The starting design is a 124-residue nanobody, modelled with all three of its CDR loops against a nucleotidyltransferase domain protein from an unclassified Synechococcus.

Target sequence, possibly one domain of the full protein: MEPSLERPDQIYLFGSRARGDWDGLSDTDLLVVAANKHLAETWADQVLDSGLAEDVIGLDREAWAQLPKSTSVVWRNAAKVAIPLLAERP

Starting nanobody: QVQLQESGGGLVQPGGSLRLSCAASGRDFELYSMGWFRQAPGKGREFVASIDSLDGSTDYTDSVKGRFTISRDNAKNTMYLQMNNLKPEDTATYYCARVSESRRYDGSPRPYHWGQGTQVTVSS

Structure prediction before any mutation:
Amino acid sequence: MEPSLERPDQIYLFGSRARGDWDGLSDTDLLVVAANKHLAETWADQVLDSGLAEDVIGLDREAWAQLPKSTSVVWRNAAKVAIPLLAERP
Amino acid sequence: QVQLQESGGGLVQPGGSLRLSCAASGRDFELYSMGWFRQAPGKGREFVASIDSLDGSTDYTDSVKGRFTISRDNAKNTMYLQMNNLKPEDTATYYCARVSESRRYDGSPRPYHWGQGTQVTVSS
Repeated sequence: MEPSLERPDQIYLFGSRARGDWDGLSDTDLLVVAANKHLAETWADQVLDSGLAEDVIGLDREAWAQLPKSTSVVWRNAAKVAIPLLAERP
Repeated sequence: QVQLQESGGGLVQPGGSLRLSCAASGRDFELYSMGWFRQAPGKGREFVASIDSLDGSTDYTDSVKGRFTISRDNAKNTMYLQMNNLKPEDTATYYCARVSESRRYDGSPRPYHWGQGTQVTVSS
């Protein structure tokens, strides 16, 4: 059993900043992926409370994995352009 | 920054209907869960309804179930609240908001960006 609040699986930058169409008035939007819905919600709240972003979306691993297959073009594109912010290697 | 602007409020008799709109500025409206809250005179803001961005699931406070319907039109960047069979107890300022996916202790979603509000008055 891994510690539930040690870290999320990933935090992604998304929205206008990830697409490159932002300006100085654009929000910073983050997407948090975690092992399950409860952890994703908990991490999303903590990120929002920290002031790192104006908007935060939390997804569990399954929801994140299904985004490329979503019927919503907006959700598919969000997954396509999302930029990972946590190091996964060394 | 996102800006949210409600419209569609007004004076209506008991049993009547109103449809509220919440226009959102900015991009990526479809990605965000949204909700309606209301504040009666002398009371705090209370949860009315929400709609989840990923699966479109809706939630309602018990007192409005069966009478109110939340919906959204992503092409117009607009969320709606259809209010039917209105009662004097529904009199309040209605606010739209973006909501976090987390749940408050009472099970309602956490709001974090607010609109300016629109007045609904139900009176004979």

All structures and binding effects described here are computed, not measured. Numbering runs sequentially along each chain and follows no antibody scheme.

In the binder's CDR1, R27 and D28 form salt bridges with target D21 and R19, respectively, while L31 rests on a hydrophobic patch of target F14, V74, W75 and A78. CDR2 meets the same W75. CDR3 lies along an acidic surface, where binder R98 pairs with target D55, and binder R110 with target D45 and D49. Each step makes one or more substitutions in the template, meaning the best binder so far.

Step 1. For S53L, the model expects binding to fall. In CDR2, S53 makes a backbone hydrogen bond with target W75. The leucine variant cannot be placed reliably, so its contacts are unknown, but a larger, branched side chain may fit poorly beside the tryptophan. Serine stays.

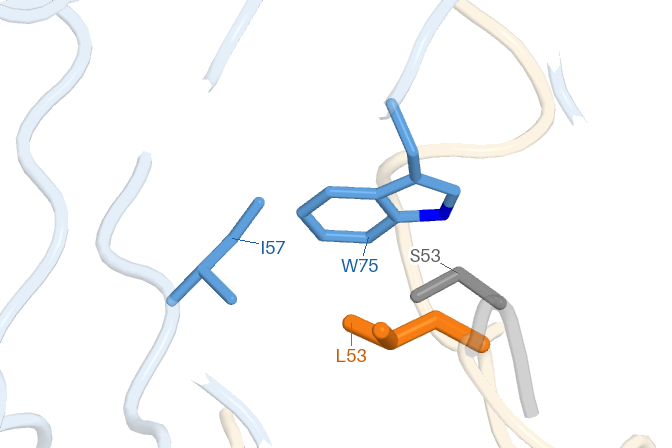
S53L beside target I57 and W75, with the old side chain gray, the new one orange and target residues blue. Each close-up shows one of several predicted models, with close polar atoms joined by dashes; the text goes by what most predictions agree on, which may be fewer bonds.

Step 2. The model suggests that D28G leaves affinity lower than before. Glycine removes the CDR1 carboxylate that pairs with target R19, and no dependable pose emerges. The lost charge is a likely cause, perhaps compounded by a more flexible loop. The template is unchanged.

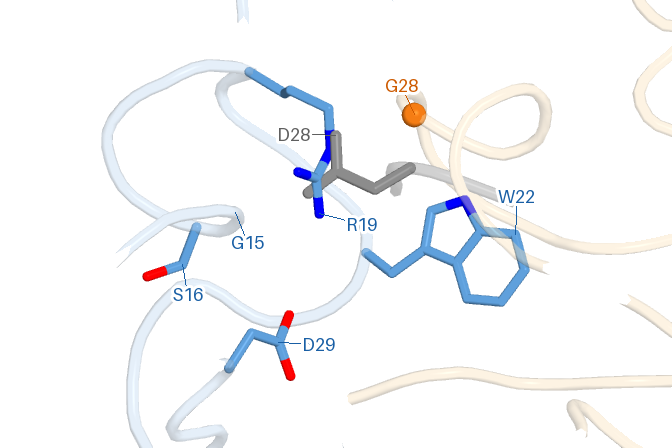
D28G with target G15, S16, R19, W22 and D29.

Step 3. R110M is a predicted regression from the template. This CDR3 arginine bridges to target D45 and D49 while lying against L48. Methionine could supply similar nonpolar bulk but cannot pair with the acids, which may be why the variant finds no clear binding position. Arginine is retained.

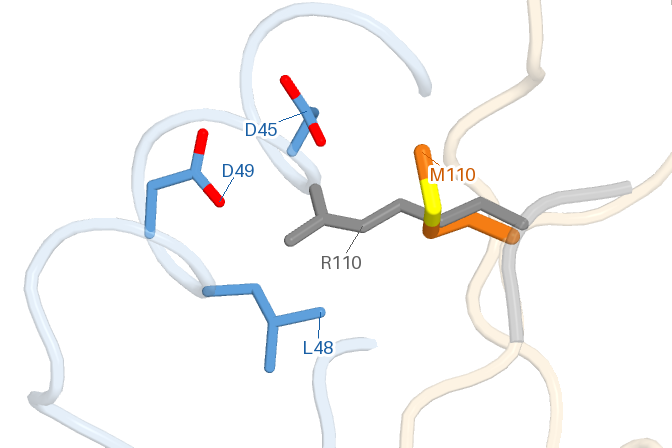
R110M with target D45, L48 and D49.

Step 4. Relative to the template, L31I/S102R/Y112F makes the predicted interaction much stronger. In CDR3, S102 touches target E41 and hydrogen bonds to D45. Arginine forms salt bridges with both, hydrogen bonds to the E41 backbone, and lays its long stem against target A44, L48 and V56. A charged tip on an aliphatic chain suits this mixture of acids and nonpolar groups.

Binder I31 keeps target F14 and W75 but gives up V74 and A78. Binder F112 loses the tyrosine's hydrogen bond to target D55 and trades L48 for D27, while still touching E54 and D55. Elsewhere, binder R98 gains a salt bridge with target D27, and binder Y32 loses its hold on target F14, D29 and D55. R102 looks the likeliest contributor, but this step cannot apportion credit. All three substitutions enter the template.

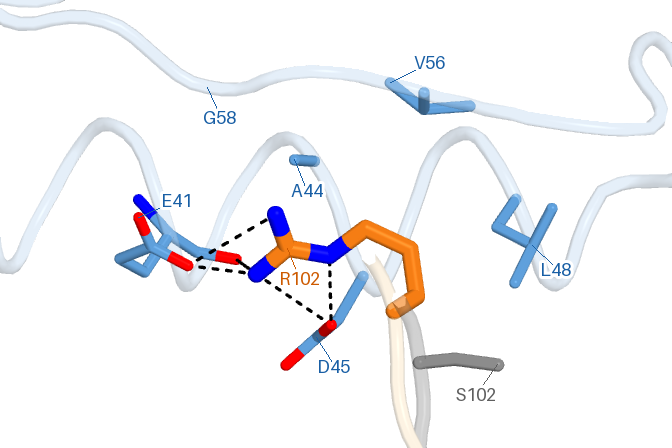
S102R among target E41, A44, D45, L48 and V56, with the old binder laid onto the new pose.

Step 5. For E101W, the model expects binding to rise. The CDR3 glutamate touches target I57 and makes a backbone hydrogen bond with D55. Tryptophan preserves both and spreads across target F14, D29, D55 and V56. The gain plausibly comes from covering more surface while removing a negative charge from an acidic neighborhood. Binder L54 loses contact with target I57, among other small shifts. W101 is carried forward.

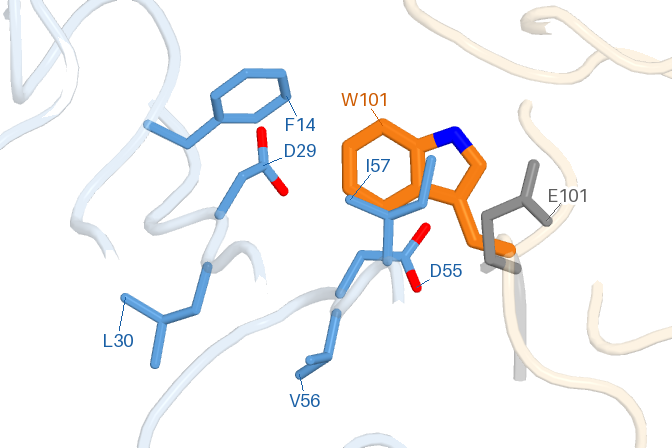
E101W with target F14, D29, L30, D55, V56 and I57.

Step 6. The model suggests that Y105S leaves affinity higher than before. Neither tyrosine nor serine at this CDR3 position keeps a lasting contact with the target, so the contacts do not explain the gain. S105 joins the template.

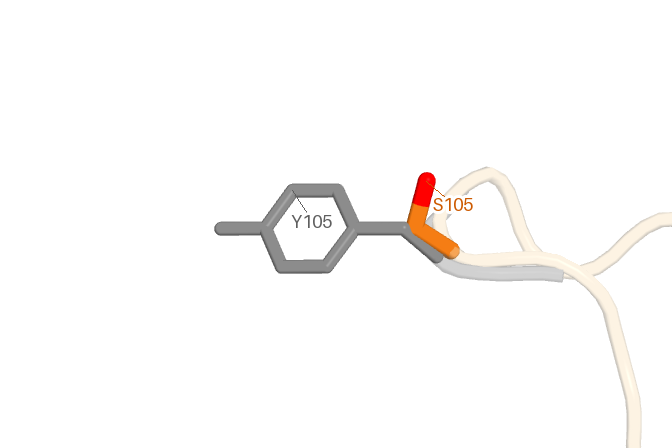
Y105S, with no target residue near enough to draw.

Step 7. Y32A/S100A/W101M is predicted to be a large regression. In the template, Y32 of CDR1 only grazes target D29, while S100 of CDR3 hydrogen bonds to target D55. The substitutions remove the tyrosine ring and the serine hydroxyl, and exchange the broad indole of W101 for a thin, flexible chain. The variant has no trustworthy pose, and any of these losses could be responsible. None is kept.

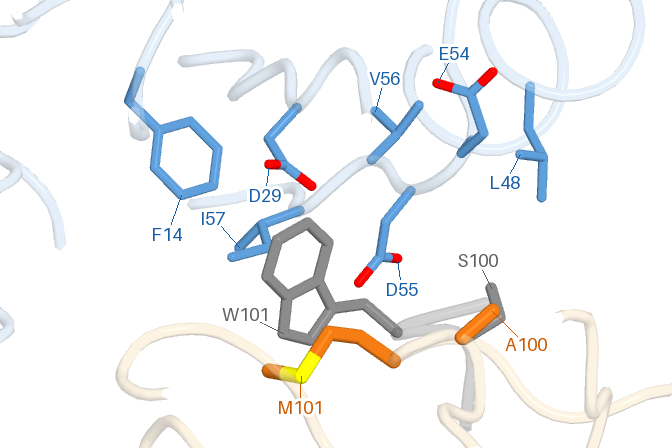
W101M and S100A with target F14, D29, L48, D55, V56 and I57.

Step 8. Relative to the template, P109Y makes the modelled interaction much weaker. Neither residue steadily touches the target, yet hydrogen bonds disappear elsewhere: binder Q1 to target L25, binder D28 to target S16, and binder S100 to target D55. Proline restricts the backbone, so it may hold CDR3 in a shape on which other contacts depend. The template keeps it.

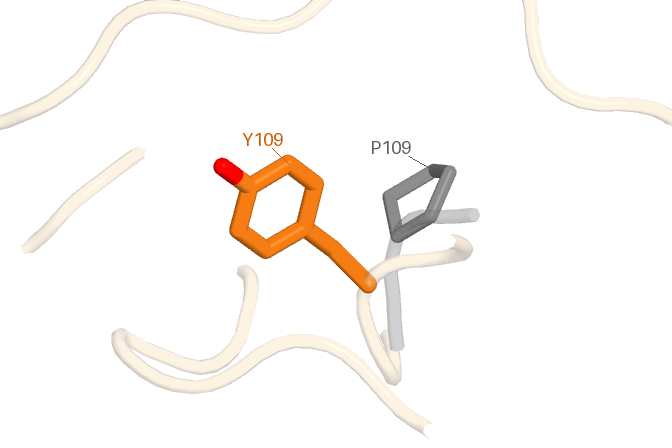
P109Y, with no target residue within drawing distance.

Step 9. For R27G, binding is expected to fall. This CDR1 arginine has mixed surroundings, pairing with target D21 while pressing against the like-charged R19. Glycine makes no stable contact with either. The salt bridge and packing appear to be worth more than relief from the repulsion, although added loop flexibility could also matter. R27 remains.

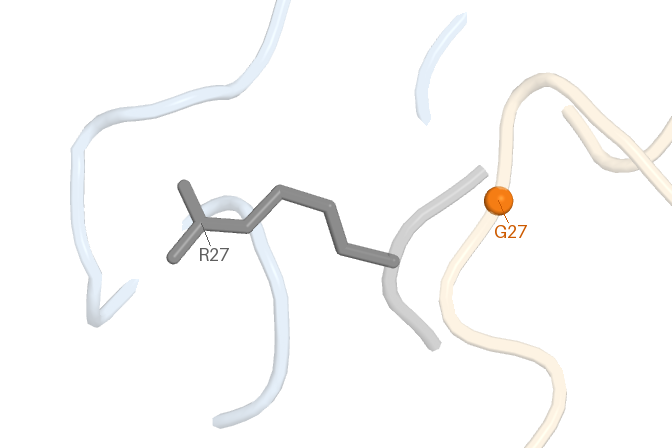
R27G, with the old binder laid onto the new pose and no target residue close enough to draw.

Step 10. The model suggests that S100I leaves affinity far lower than before. Isoleucine cannot reproduce the serine's hydrogen bond to target D55, and it would bring branched, nonpolar bulk up to a carboxylate. That is a reasonable explanation, though the model settles on no arrangement that could confirm it. The substitution is dropped.

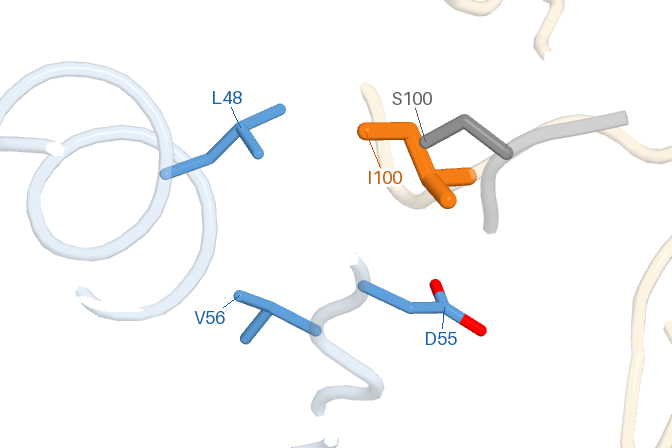
S100I with target L48, D55 and V56.

Step 11. D28L/Y32I/W101P is computed to be a large regression from the template. Leucine can make neither D28's salt bridge with target R19 nor its hydrogen bond to the backbone of target S16. Proline removes the indole at binder position 101 and constrains a backbone that hydrogen bonds to target D55. Binder Y32 has little direct contact to lose. With no reliable structure the effects cannot be separated, and the template stands.

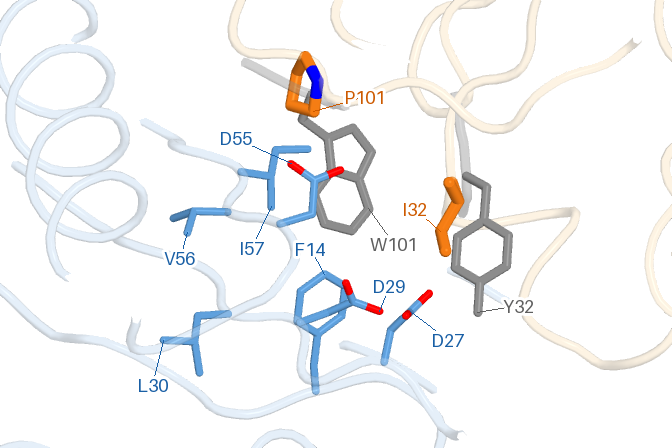
W101P and Y32I near target F14, D27, D29, D55 and I57, with the variant laid onto the earlier design's pose.

Step 12. Relative to the template, D28H makes the predicted interaction much weaker. Where aspartate engages target S16 and R19, histidine merely brushes S16 and D21. Other CDR1 contacts go too, as binder R27 leaves target R19 and binder I31 leaves target F14. Together with the glycine result, this suggests that a compact negative side chain secures the loop. D28 stays.

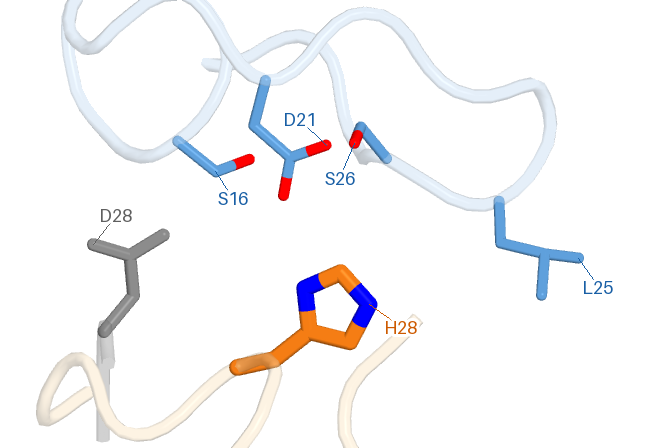
D28H near target S16, D21, L25 and S26, with the old binder laid onto the new pose.

Step 13. For D28N/Y32F/S53T, the model expects binding to fall sharply. Asparagine hydrogen bonds to target R19 but loses the salt bridge and the bond to S16, and binder R27 no longer pairs with target D21. Binder F32 skims target D29 much as tyrosine does, while T53 turns a marginal contact with target W75 into packing and a hydrogen bond. The lost CDR1 charge pairs may outweigh that gain, though no substitution is tested alone. All are discarded.

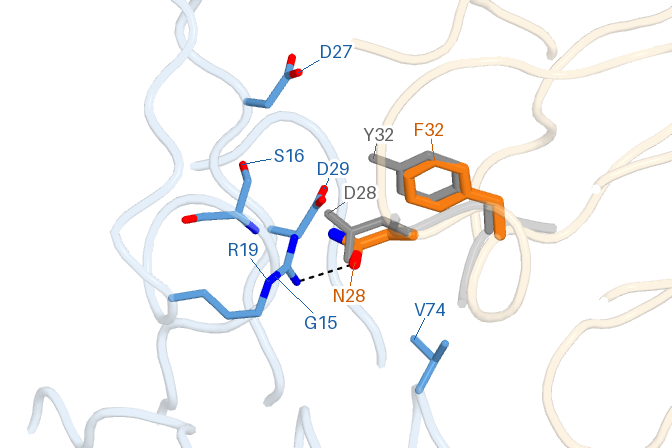
D28N and Y32F with target S16, R19, D27, D29 and V74.

Step 14. The model suggests that D28N/S100H/R102F leaves affinity far lower than before. N28 again offers target R19 only a hydrogen bond. H100 keeps a hydrogen bond to target D55 and adds contact with L48. F102 lies against target A44 and D45 but forfeits the arginine's salt bridges with E41 and D45. Losing charge pairs in both CDR1 and CDR3 is the likely cost, and the template is unchanged.

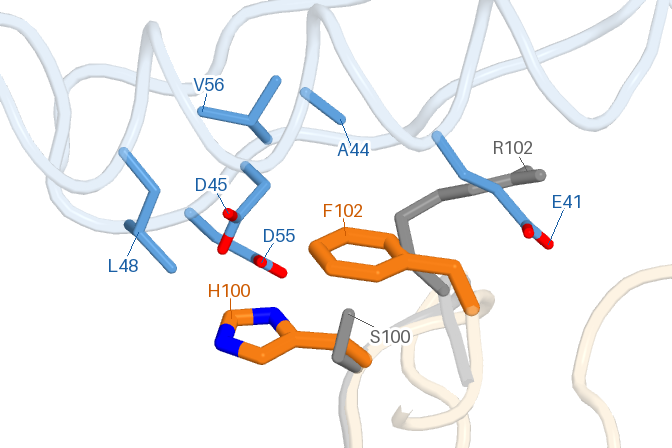
R102F and S100H near target E41, A44, D45, L48 and D55, with the old binder laid onto the new pose.

Step 15. H113Y is a predicted regression. At the end of CDR3, histidine and tyrosine both touch target D27 and hydrogen bond to it, and the variant even restores the bond from binder Y32 to target D29. The contacts leave this decline unexplained. Histidine is retained.

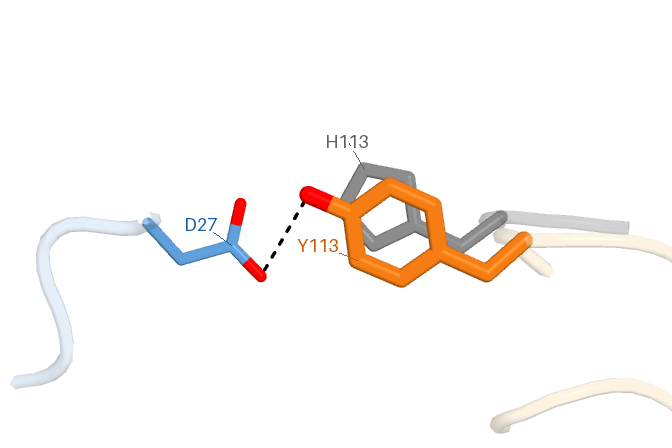
H113Y beside target D27.

Step 16. Relative to the template, R98G makes the computed interaction much weaker. From the base of CDR3, R98 forms salt bridges with target D27, D29 and D55. Glycine deprives this acidic cluster of its partner and may also loosen the loop, either of which could explain why the variant cannot be positioned with confidence. R98 stays.

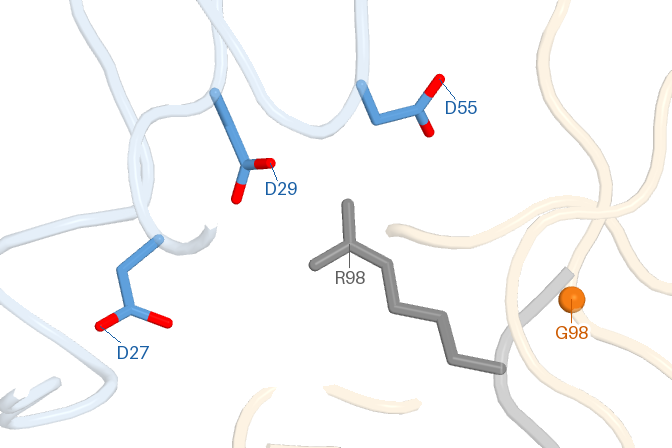
R98G with target D27, D29 and D55.

Step 17. For R102S, the model expects binding to fall. Restoring the original serine leaves only a hydrogen bond to target D45, without the salt bridges or the packing along target A44, L48 and V56. This reversal isolates one substitution from step 4 and supports a contribution from arginine itself, probably through both reach and charge. The template keeps R102.

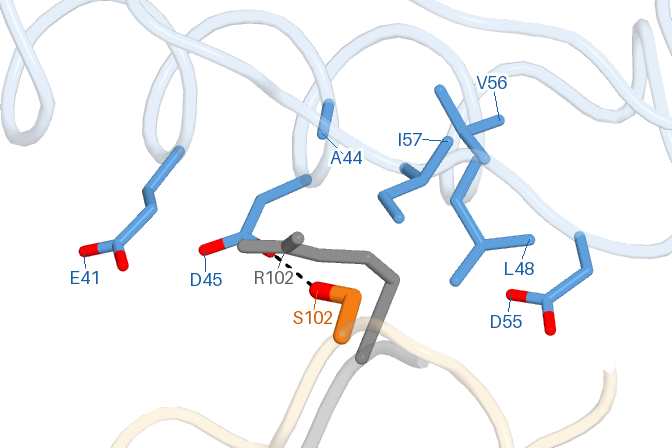
R102S with target E41, A44, D45, L48 and V56.

Step 18. The model suggests that S53E/R98K/F112L leaves affinity far lower than before. E53 gains contact with target I57 and W75, and L112 still touches target D55. K98 keeps the positive charge but pairs only with target D27, losing D29 and D55. Lysine's amino group seems unable to span the cluster as arginine's broad guanidinium does, although the other substitutions may share the blame. None is adopted.

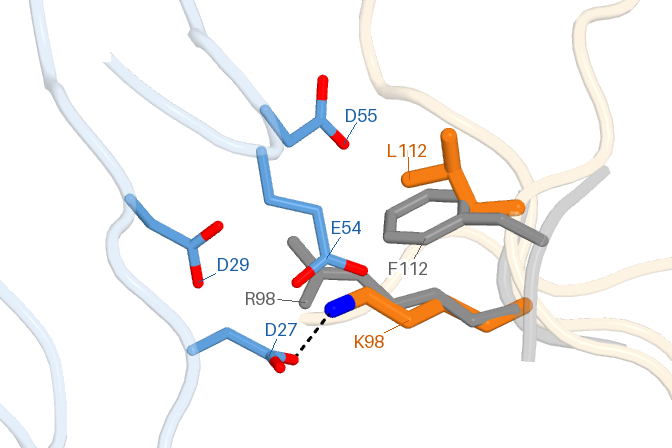
R98K and F112L with target D27, D29, E54 and D55.

Step 19. I31V/S53F/F112Y is predicted to be a large regression from the template. Valine shortens the side chain that rests on target F14 and W75, phenylalanine puts a ring where serine just reaches W75, and tyrosine returns a hydroxyl near target D55. Crowding at binder position 53 is possible, but glutamate finds room there, and without a credible pose the cause remains open. The template stands.

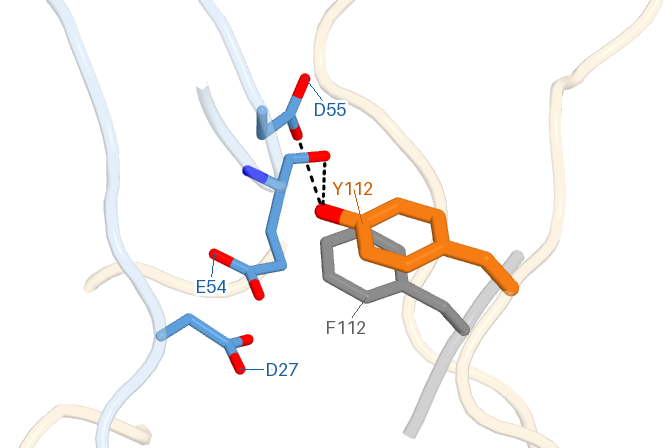
F112Y with target D27, E54 and D55.

The best design is the template reached at step 6, carrying L31I/E101W/S102R/Y105S/Y112F. It is predicted to bind much more strongly than the starting nanobody, and its interface is modelled with moderate confidence.

Final nanobody: QVQLQESGGGLVQPGGSLRLSCAASGRDFEIYSMGWFRQAPGKGREFVASIDSLDGSTDYTDSVKGRFTISRDNAKNTMYLQMNNLKPEDTATYYCARVSWRRRSDGSPRPFHWGQGTQVTVSS

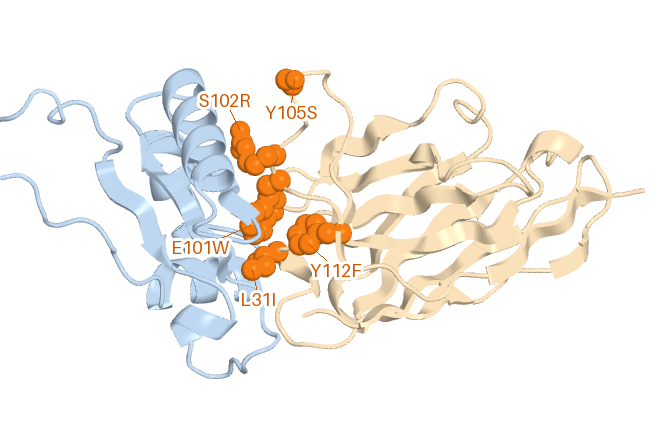
The whole final complex, with the target pale blue, the binder pale orange and the side chains that differ from the start as orange spheres.

Against this target, the predictions favor a CDR3 that meets the acidic surface with arginines and covers the nonpolar groups beside it. Binder R98 spans target D27, D29 and D55, and binder R102 reaches target E41 and D45. Between them, tryptophan is preferred to glutamate at position 101, over target F14, V56 and I57, and a hydrogen-bonding serine is preferred to isoleucine at position 100. Arginine also outperforms methionine at position 110 in the starting design, although in the final model it only rests against target L48.

In CDR1, the predictions favor complementary charges, with binder D28 facing target R19 and binder R27 facing target D21. The best design also keeps an aliphatic side chain at position 31 against target F14 and W75. Binder S105, P109 and H113 are each preferred to the one alternative tried, for reasons their own contacts do not reveal.

The changes to avoid, by these predictions, are removing the charge at binder positions 27, 28, 98, 102 or 110, putting bulky hydrophobic residues at 53 or 100, and giving up the proline at 109. Lysine at 98 and smaller side chains at 101 also warrant caution, although K98, M101 and P101 appear only in combination with other substitutions.